# A minibinder against a DUF4178 domain-containing protein

The target is a DUF4178 domain-containing protein from Gammaproteobacteria.

Target sequence: MFGFNKKKDTTTRSLTKPVELKVGDIVVLNERQSLPKILRSQELEVTGIGTHQYSDGIEKEVTFRSIDNKTYYMSIDDNDGDPLLCFSIKIERADVEALFDLEQFAGLFDDSSYTQLDVQFIPDWIKDWIGGNQYQQTCSDGEGYYFKDDLIAKGITPSSAEDDSSEAFRFQECESNDDYGLLVEVWSSGETDVFLSVSTPLDVVAEMWPHGKN

Starting minibinder: RRRPHTILAVLRPRRDPDGNPYIHLTTLIDADDRWYIFVFDFPAEDEPSSLRAIERFVDDFLSS

Co-folded model of the target and the binder:
């Protein structure tokens, strides 16, 4: 008969799925080739949790900081019970101008047709985030709202686009091959963010460590 | 340190489903090392007044 008083040590919360991540948690990625090279074997600290609201639902966004102070983003696509992780980086205007012809890029905002972008020159620091030689627009003038809060963990479904706790944005979305994405977000101020993304299976996560547990 | 400026303005004449002409204008602006994109749609007959209003909006934005 084993003793039943060995259990008082578990002050650490359960952390078995990426959707359970909280600020301060640590994620260790493995050496999978599906990851951009810069992310392989990386140790990432969760520095932010937010929620995107789209017309068809809500989605958690995890913000990571690497030990060398680089910022990465991750979203979780449920994909009908076969979840994918979507890692993203924000790129600068100079990177966009190197990658694409700006008149083609401006075509993303023409709601009369979907645009194809031709990749021209790939800055070296983003080369593993680029899928192929062209990106095809898959969403034009999408509508989204961002909450700086973990609504999924709170069991909250936002009811209105006029919620004071959200920030409205419009977005254009492109893909290259099946796993590479380009996302352009334009906030109500006009401020614009451009992201490159790579979608990966869950098995790229080697370890997760809850913050603050003894 | 660069002054804020318009990088690109693409003006596209269009027609709505009823055949009425309008202008679709996409502007890309560099301000404070950030990128801003504004889209304007306006009737083609209003182009002179609309462009003046847009120019004033951009000037106010660039001075803020």
């Amino acid at each position: 008969m084993f003793g039943f008083n060995k259990k008082k040590d578990t002050t650490t919360r359960s952390l078995t799925k990426p959707v359970e991540l909280k600020v301060g948690d640590i994620v260790v990625l493995n050496e999978r080739q599906s990851l951009p090279k810069i992310l392989r074997s990386q140790e990432l600290e969760v520095t932010g949790i937010g929620t995107h609201q789209y017309s068809d639902g809500i989605e958690k966004e995890v913000t990571f900081r690497s030990i060398d102070n680089k910022t990465y983003y991750m979203s979780i696509d449920d994909n009908d019970g076969d979840p994918l992780l979507c890692f993203s980086i924000k790129i600068e205007r100079a990177d966009v101008e190197a990658l694409f012809d700006l008149e083609q890029f401006a075509g993303l905002f023409d709601d009369s047709s979907y645009t194809q972008l031709d990749v021209q020159f790939i800055p070296d620091w983003i080369k593993d985030w680029i899928g192929g030689n062209q990106y095809q627009q898959t969403c034009s003038d999408g509508e989204g709202y961002y909450f700086k809060d973990d609504l999924i963990a709170k069991g909250i479904t936002p009811s209105s686009a006029e919620d004071d706790s959200s920030e409205a944005f419009r977005f254009q979305e492109c893909e290259s091959n099946d796993d590479y994405g380009l996302l352009v977000e334009v906030w109500s101020s006009g401020e614009t963010d451009v992201f490159l993304s790579v979608s990966t299976p869950l098995d790229v996560v080697a370890e997760m460590w809850p913050h603050g547990k003894n | 340190r660069r002054r804020p400026h318009t990088i690109l303005a693409v003006l596209r004449p269009r027609r709505d489903p009823d055949g009425n002409p309008y202008i679709h204008l996409t502007t890309l602006i560099d301000a404070d090392d950030r990128w801003y994109i504004f889209v304007f749609d306006f009737p083609a007959e209003d182009e002179p007044s609309s462009l003046r209003a847009i120019e004033r909006f951009v000037d106010d934005f660039l001075s803020s």

Every structure and effect on binding described here was computed, not measured.

## The binder's three strands

With H24W/D30N, predicted engagement with the target remained steady. On the binder's second strand, W24 kept the histidine's hydrogen bond to the backbone of target F109 and spread over F109, D110 and D111. N30 still touched target R93 but, being neutral, lost the aspartate's salt bridge. Gains and losses may have cancelled. The starting design remained the baseline, the best design so far.

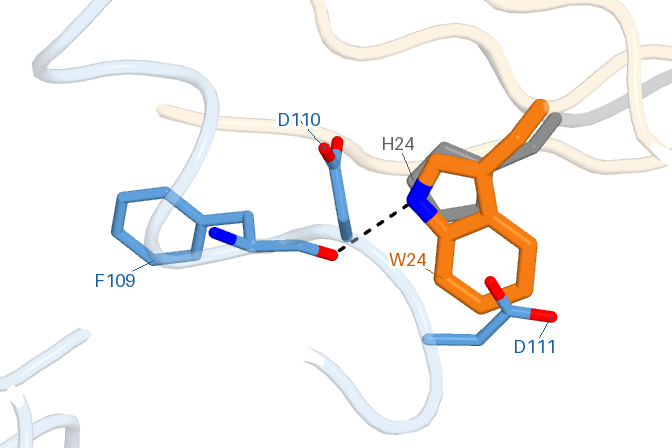
H24W beside target F109, D110 and D111, with the old side chain gray, the new one orange and target residues blue. The close-ups each come from a single predicted structure, whose polar contacts are dashed; some don't hold up in repeat predictions, and the text doesn't count them.

For I7R/R14I/I37V/F38L, the predicted binding call was weaker than the baseline. On the first strand, R7 put a positive charge beside target R93, and I14 gave up a salt bridge to target D110. On the third, V37 preserved backbone hydrogen bonds to target G190 and T192, but L38 only grazed S189 and G190, where phenylalanine had rested. Poorer electrostatics and looser packing could both have contributed.

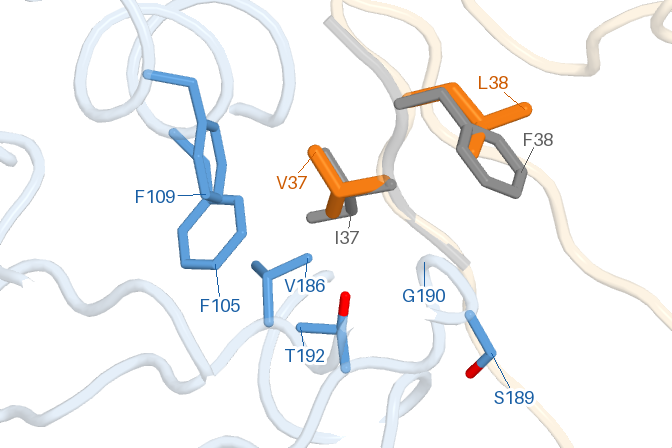
I37V/F38L with target F109, V186, S189, G190 and T192.

The model estimated that I7V/T26V did not change binding. The shorter V7 only brushed target R93, while V26, on the second strand, added target A106 to the threonine's contact with F109. Neither mutation was kept.

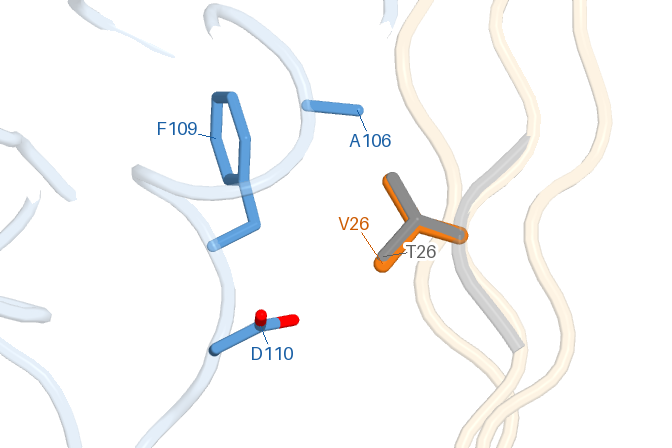
T26V near target A106, F109 and D110.

## Around target R93

The computed guess for W35F/F61V was stronger binding. On the third strand, W35 had touched target R93, V96, L102 and F105. F35 left V96 and L102 and settled against T192 and V194, keeping the backbone hydrogen bond with T192. The smaller ring may have fitted better beside the target's strand, although V61 in the binder's helix also made firmer contact with target S189. Both mutations entered the baseline.

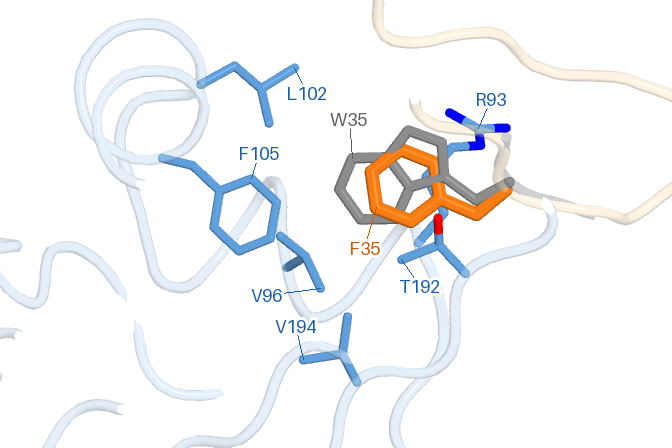
W35F among target R93, V96, L102, F105, T192 and V194.

Taken as a whole, L8D/H24N/L28F/D30T was expected to bind more tightly than the baseline. On the second strand, L28 had scarcely reached target L102, F105 and A106; F28 lay against all three, and its backbone hydrogen-bonded to target R93. The salt bridge to R93 passed from binder position 30 to D8, despite the nearby negative charge of target E97, while T30 supplied a hydrogen bond to R93. N24 retained the bond to the target's F109 backbone and touched D110. Fuller coverage of the nonpolar patch and polar partners for the arginine were plausible reasons, and all four mutations were carried forward.

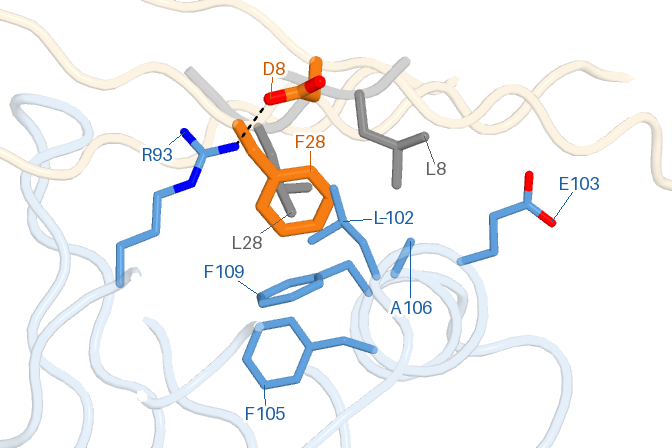
L28F and L8D with target R93, L102, E103, F105, A106 and F109.

With F35D/V39F, predicted engagement faded. D35 hydrogen-bonded to the backbone of target R93, but replaced a nonpolar ring with a negative charge close to target E92. Binder D8, F28 and T30 all lost their polar bonds to R93. Since F39 touched target F109 just as valine had, the disturbance around R93 seemed the likelier cause. The baseline stood.

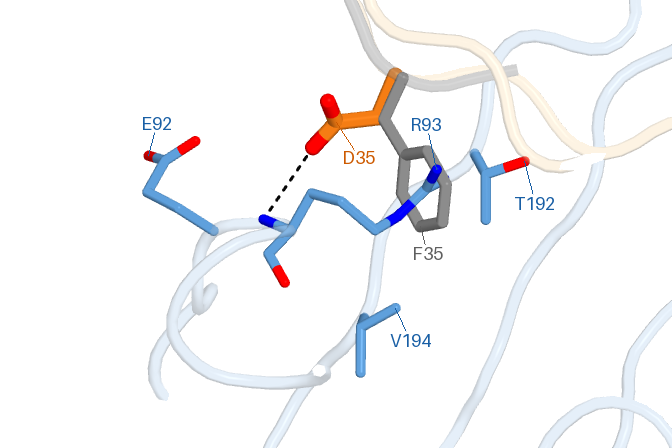
F35D near target E92, R93, T192 and V194.

## Target A106 and the binder's helix

For T26V/E55D, the predicted call was improved binding. V26 touched the same target residues as threonine, A106 and F109, and helix position 55 had no lasting target contact before or after. Swapping a hydroxyl for a methyl could suit that nonpolar surface, but T26V had made no evident difference alongside I7V in an earlier background, and the contacts did not explain the gain. Both mutations joined the baseline.

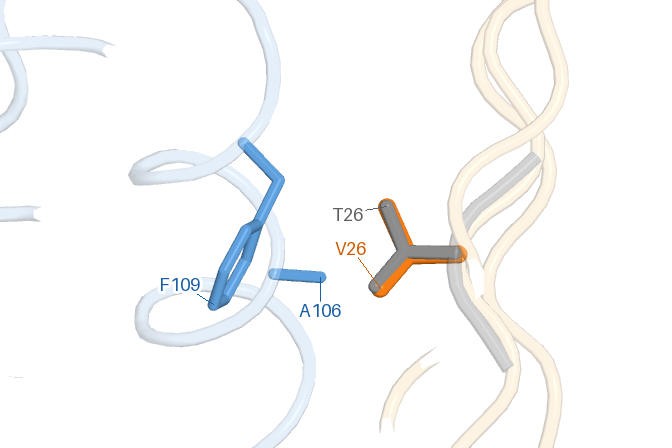
T26V against target A106 and F109.

The model estimated that P48A/V61F left binding unchanged. Helix position 48 stayed clear of the target. V61 had no consistent target contact in this baseline, and the restored phenylalanine only skimmed target S189. The mutant was not adopted.

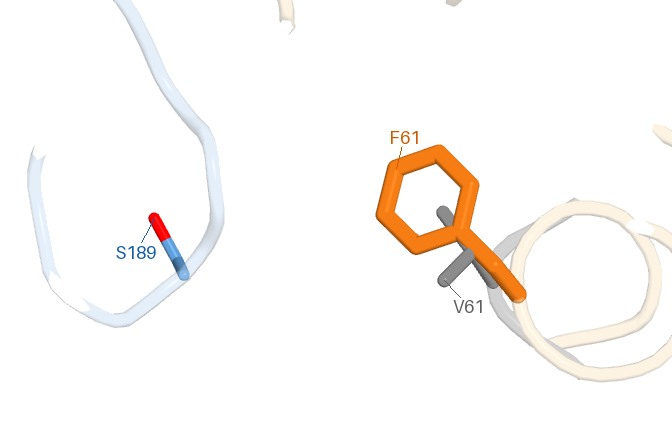
V61F beside target S189.

The computed guess for D59E/V61F was likewise no change in binding, so the baseline stayed. Helix position 59 did not engage the target with either acid, and F61 again brushed target S189. These two mutants suggested that position 61 mattered little, hinting that W35F had driven the earlier gain, though it was never tested alone.

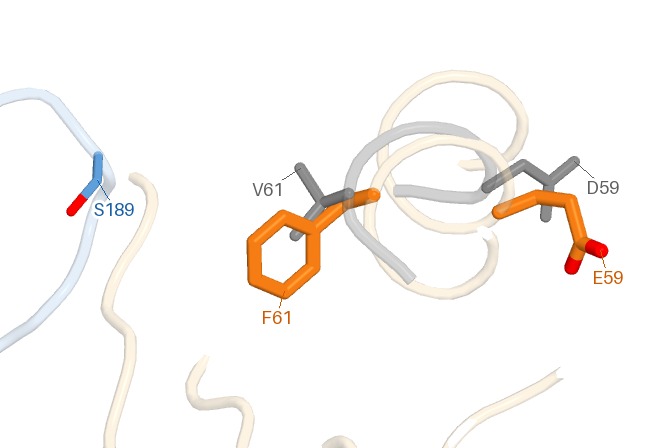
V61F and D59E, with target S189.

## The sheet around target F109 and G190

As a set, D8G/N24H/R34Q/I37L was expected to bind far less tightly than the baseline. G8 lost the salt bridge to target R93 and the contact with L102, while Q34 lost the salt bridge to target E191. H24 still bonded to the target's F109 backbone but left D110. L37 kept the isoleucine's contacts and added target V186. Losing both charge pairs probably hurt, although leucine's different branching might also have mattered. None was kept.

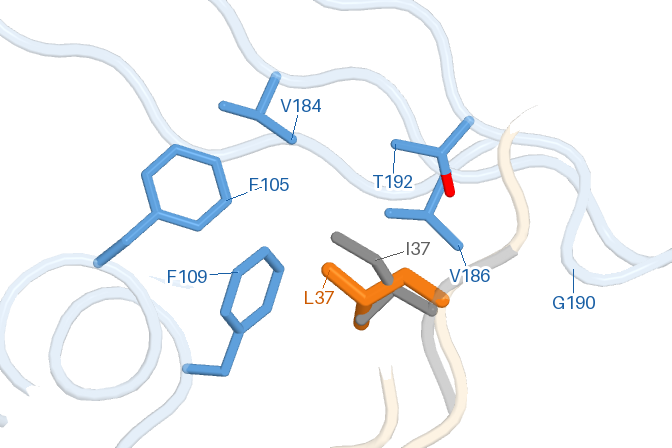
I37L with target F109, V186, G190 and T192.

With T27V/D41N, predicted engagement held steady and the baseline was retained. Neither position, on the binder's second and third strands, had a stable target contact before or after. Side chains alternate faces along a strand, so residue 27 presumably pointed away while its neighbors 26 and 28 met the target.

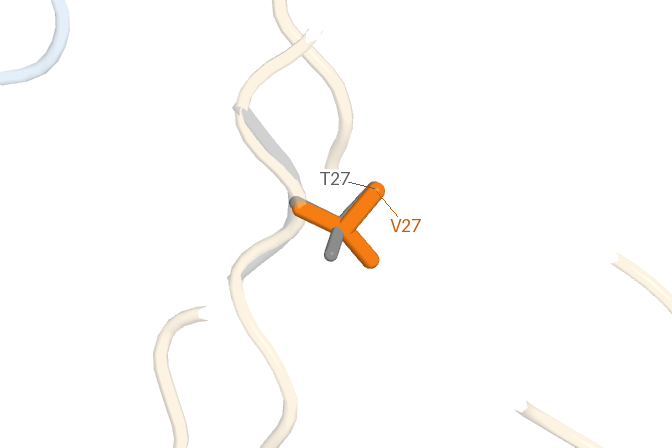
T27V, with no target residue close enough to be drawn.

For I37N/V39H, the predicted call was weakened binding, and the mutant was set aside. Both new side chains still touched target F109, and N37 kept the backbone bonds to target G190 and T192. The difference probably lay in chemistry: polar groups give up favorable interactions with water when pressed against a phenyl ring, and get little in return.

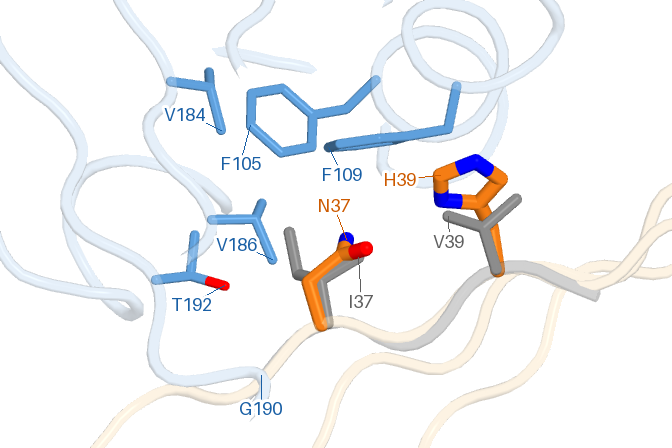
I37N/V39H near target F105, F109, V186, G190 and T192.

The model estimated that R12Y/Y22H/F35Y/Y36S greatly diminished binding. Y12 traded the salt bridge with target D110 for hydrogen bonds to the backbone of target E103 and G107. Binder R14 shifted from D110 to D111, N24 lost its bond to target F109, and H22 lost the tyrosine's faint contacts. Y35 sat much as phenylalanine had, but the small S36 hardly reached target G190 and E191. Weaker anchoring at D110 and the missing ring at 36 were both plausible causes. The baseline was unchanged.

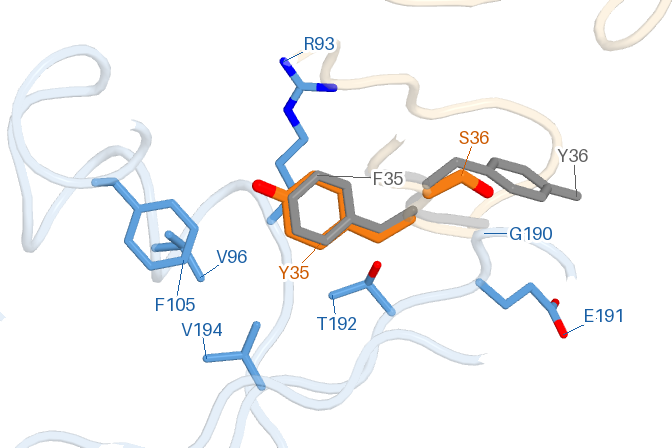
F35Y/Y36S with target R93, G190, E191, T192 and V194.

The computed guess for I37N/F38H was much weaker binding, and neither mutation was retained. N37 again preserved the backbone pairing while placing an amide against target F109. H38 stayed on target G190 and hydrogen-bonded to the backbone of S189, in place of phenylalanine's packing there. The drop exceeded that of I37N/V39H, suggesting that the new bond was a poor substitute for a broad nonpolar ring.

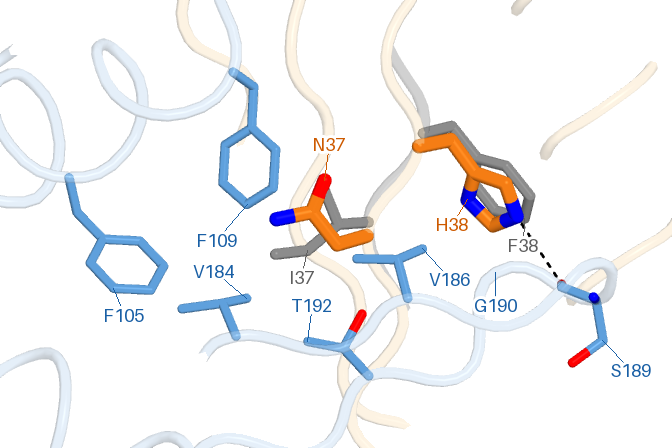
I37N/F38H beside target F109, S189, G190 and T192.

## The second strand and the target's helix

Together, Y22Q/V26Y were expected to bind far less tightly than the baseline, which stayed in place. Q22 lost the tyrosine's light touch on target D110 and S112. Y26 met target A106 and F109 as valine had, but binder N24 lost its hold on F109 and D110, and R14 its bond to target S112. A bulky ring where threonine and valine had fitted may have pushed the strand away.

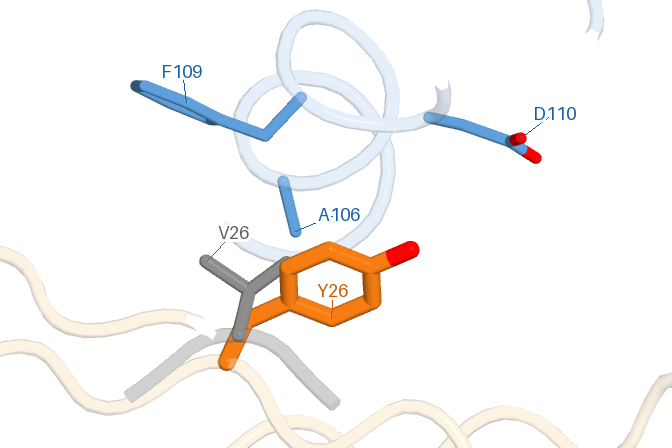
V26Y near target A106, F109 and D110.

With N24Q/F28L, predicted engagement faded sharply, and the mutant was dropped. The longer Q24 kept the bond to the target's F109 backbone but no longer touched D110. L28 contacted target R93 and F105 and made a backbone hydrogen bond to R93, yet lost L102 and A106. This fitted the idea that the patch needed phenylalanine's breadth, although Q24 could have shared the blame.

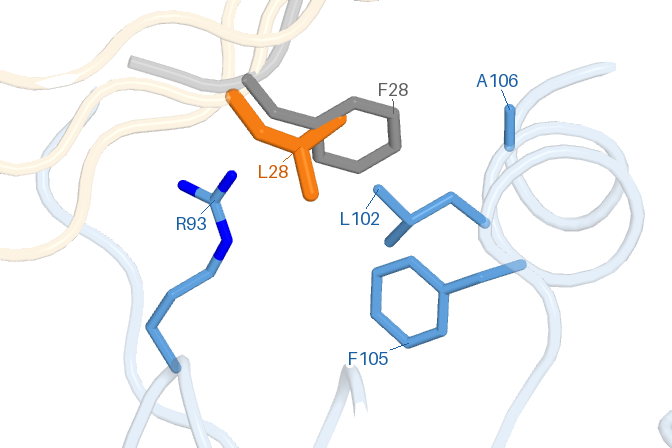
F28L with target R93, L102, F105 and A106.

## What the target asks of a binder

The best design overall carried L8D/H24N/T26V/L28F/D30T/W35F/E55D/F61V. It had a confidently modelled interface and was predicted to bind far better than the starting design.

Final sequence: RRRPHTIDAVLRPRRDPDGNPYINLVTFITADDRFYIFVFDFPAEDEPSSLRAIDRFVDDVLSS

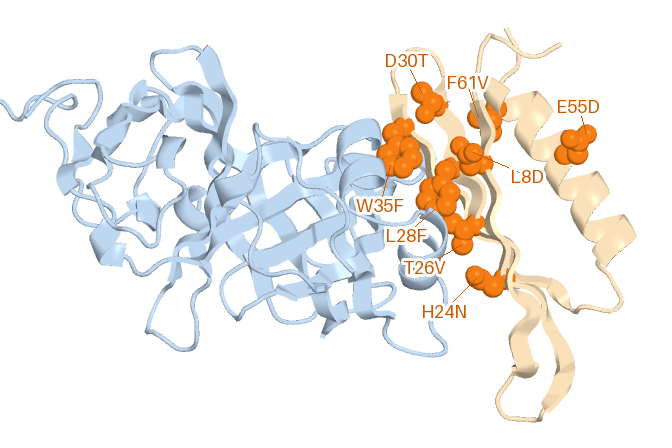
The final complex, with the target pale blue, the binder pale orange and side chains that differ from the start as orange spheres.

Because mutations always came in groups, preferences at single positions remained inferences. The predictions favored a binder strand paired with target G190 and T192 through the backbone of residues 35 and 37, with nonpolar side chains around it. F35 lay against target R93 and T192, I37 and V39 against F109, and the rings of Y36 and F38 over S189 to E191. On the neighboring strand, they favored a compact V26 against target A106 and F109, and a broad F28 across L102, F105 and A106.

Around this core, the predictions favored complementary polar groups: D8 and T30 for target R93, R12 and R14 for D110, R34 for E191, and N24 for the F109 backbone. They disfavored mutants that removed salt bridges without replacement, put like charges beside target R93 or E92, made binder positions 37 to 39 polar, crowded position 26, or shrank the rings at 28, 36 and 38. Mutants changing only binder positions 27, 41, 48, 59 and 61 made little predicted difference.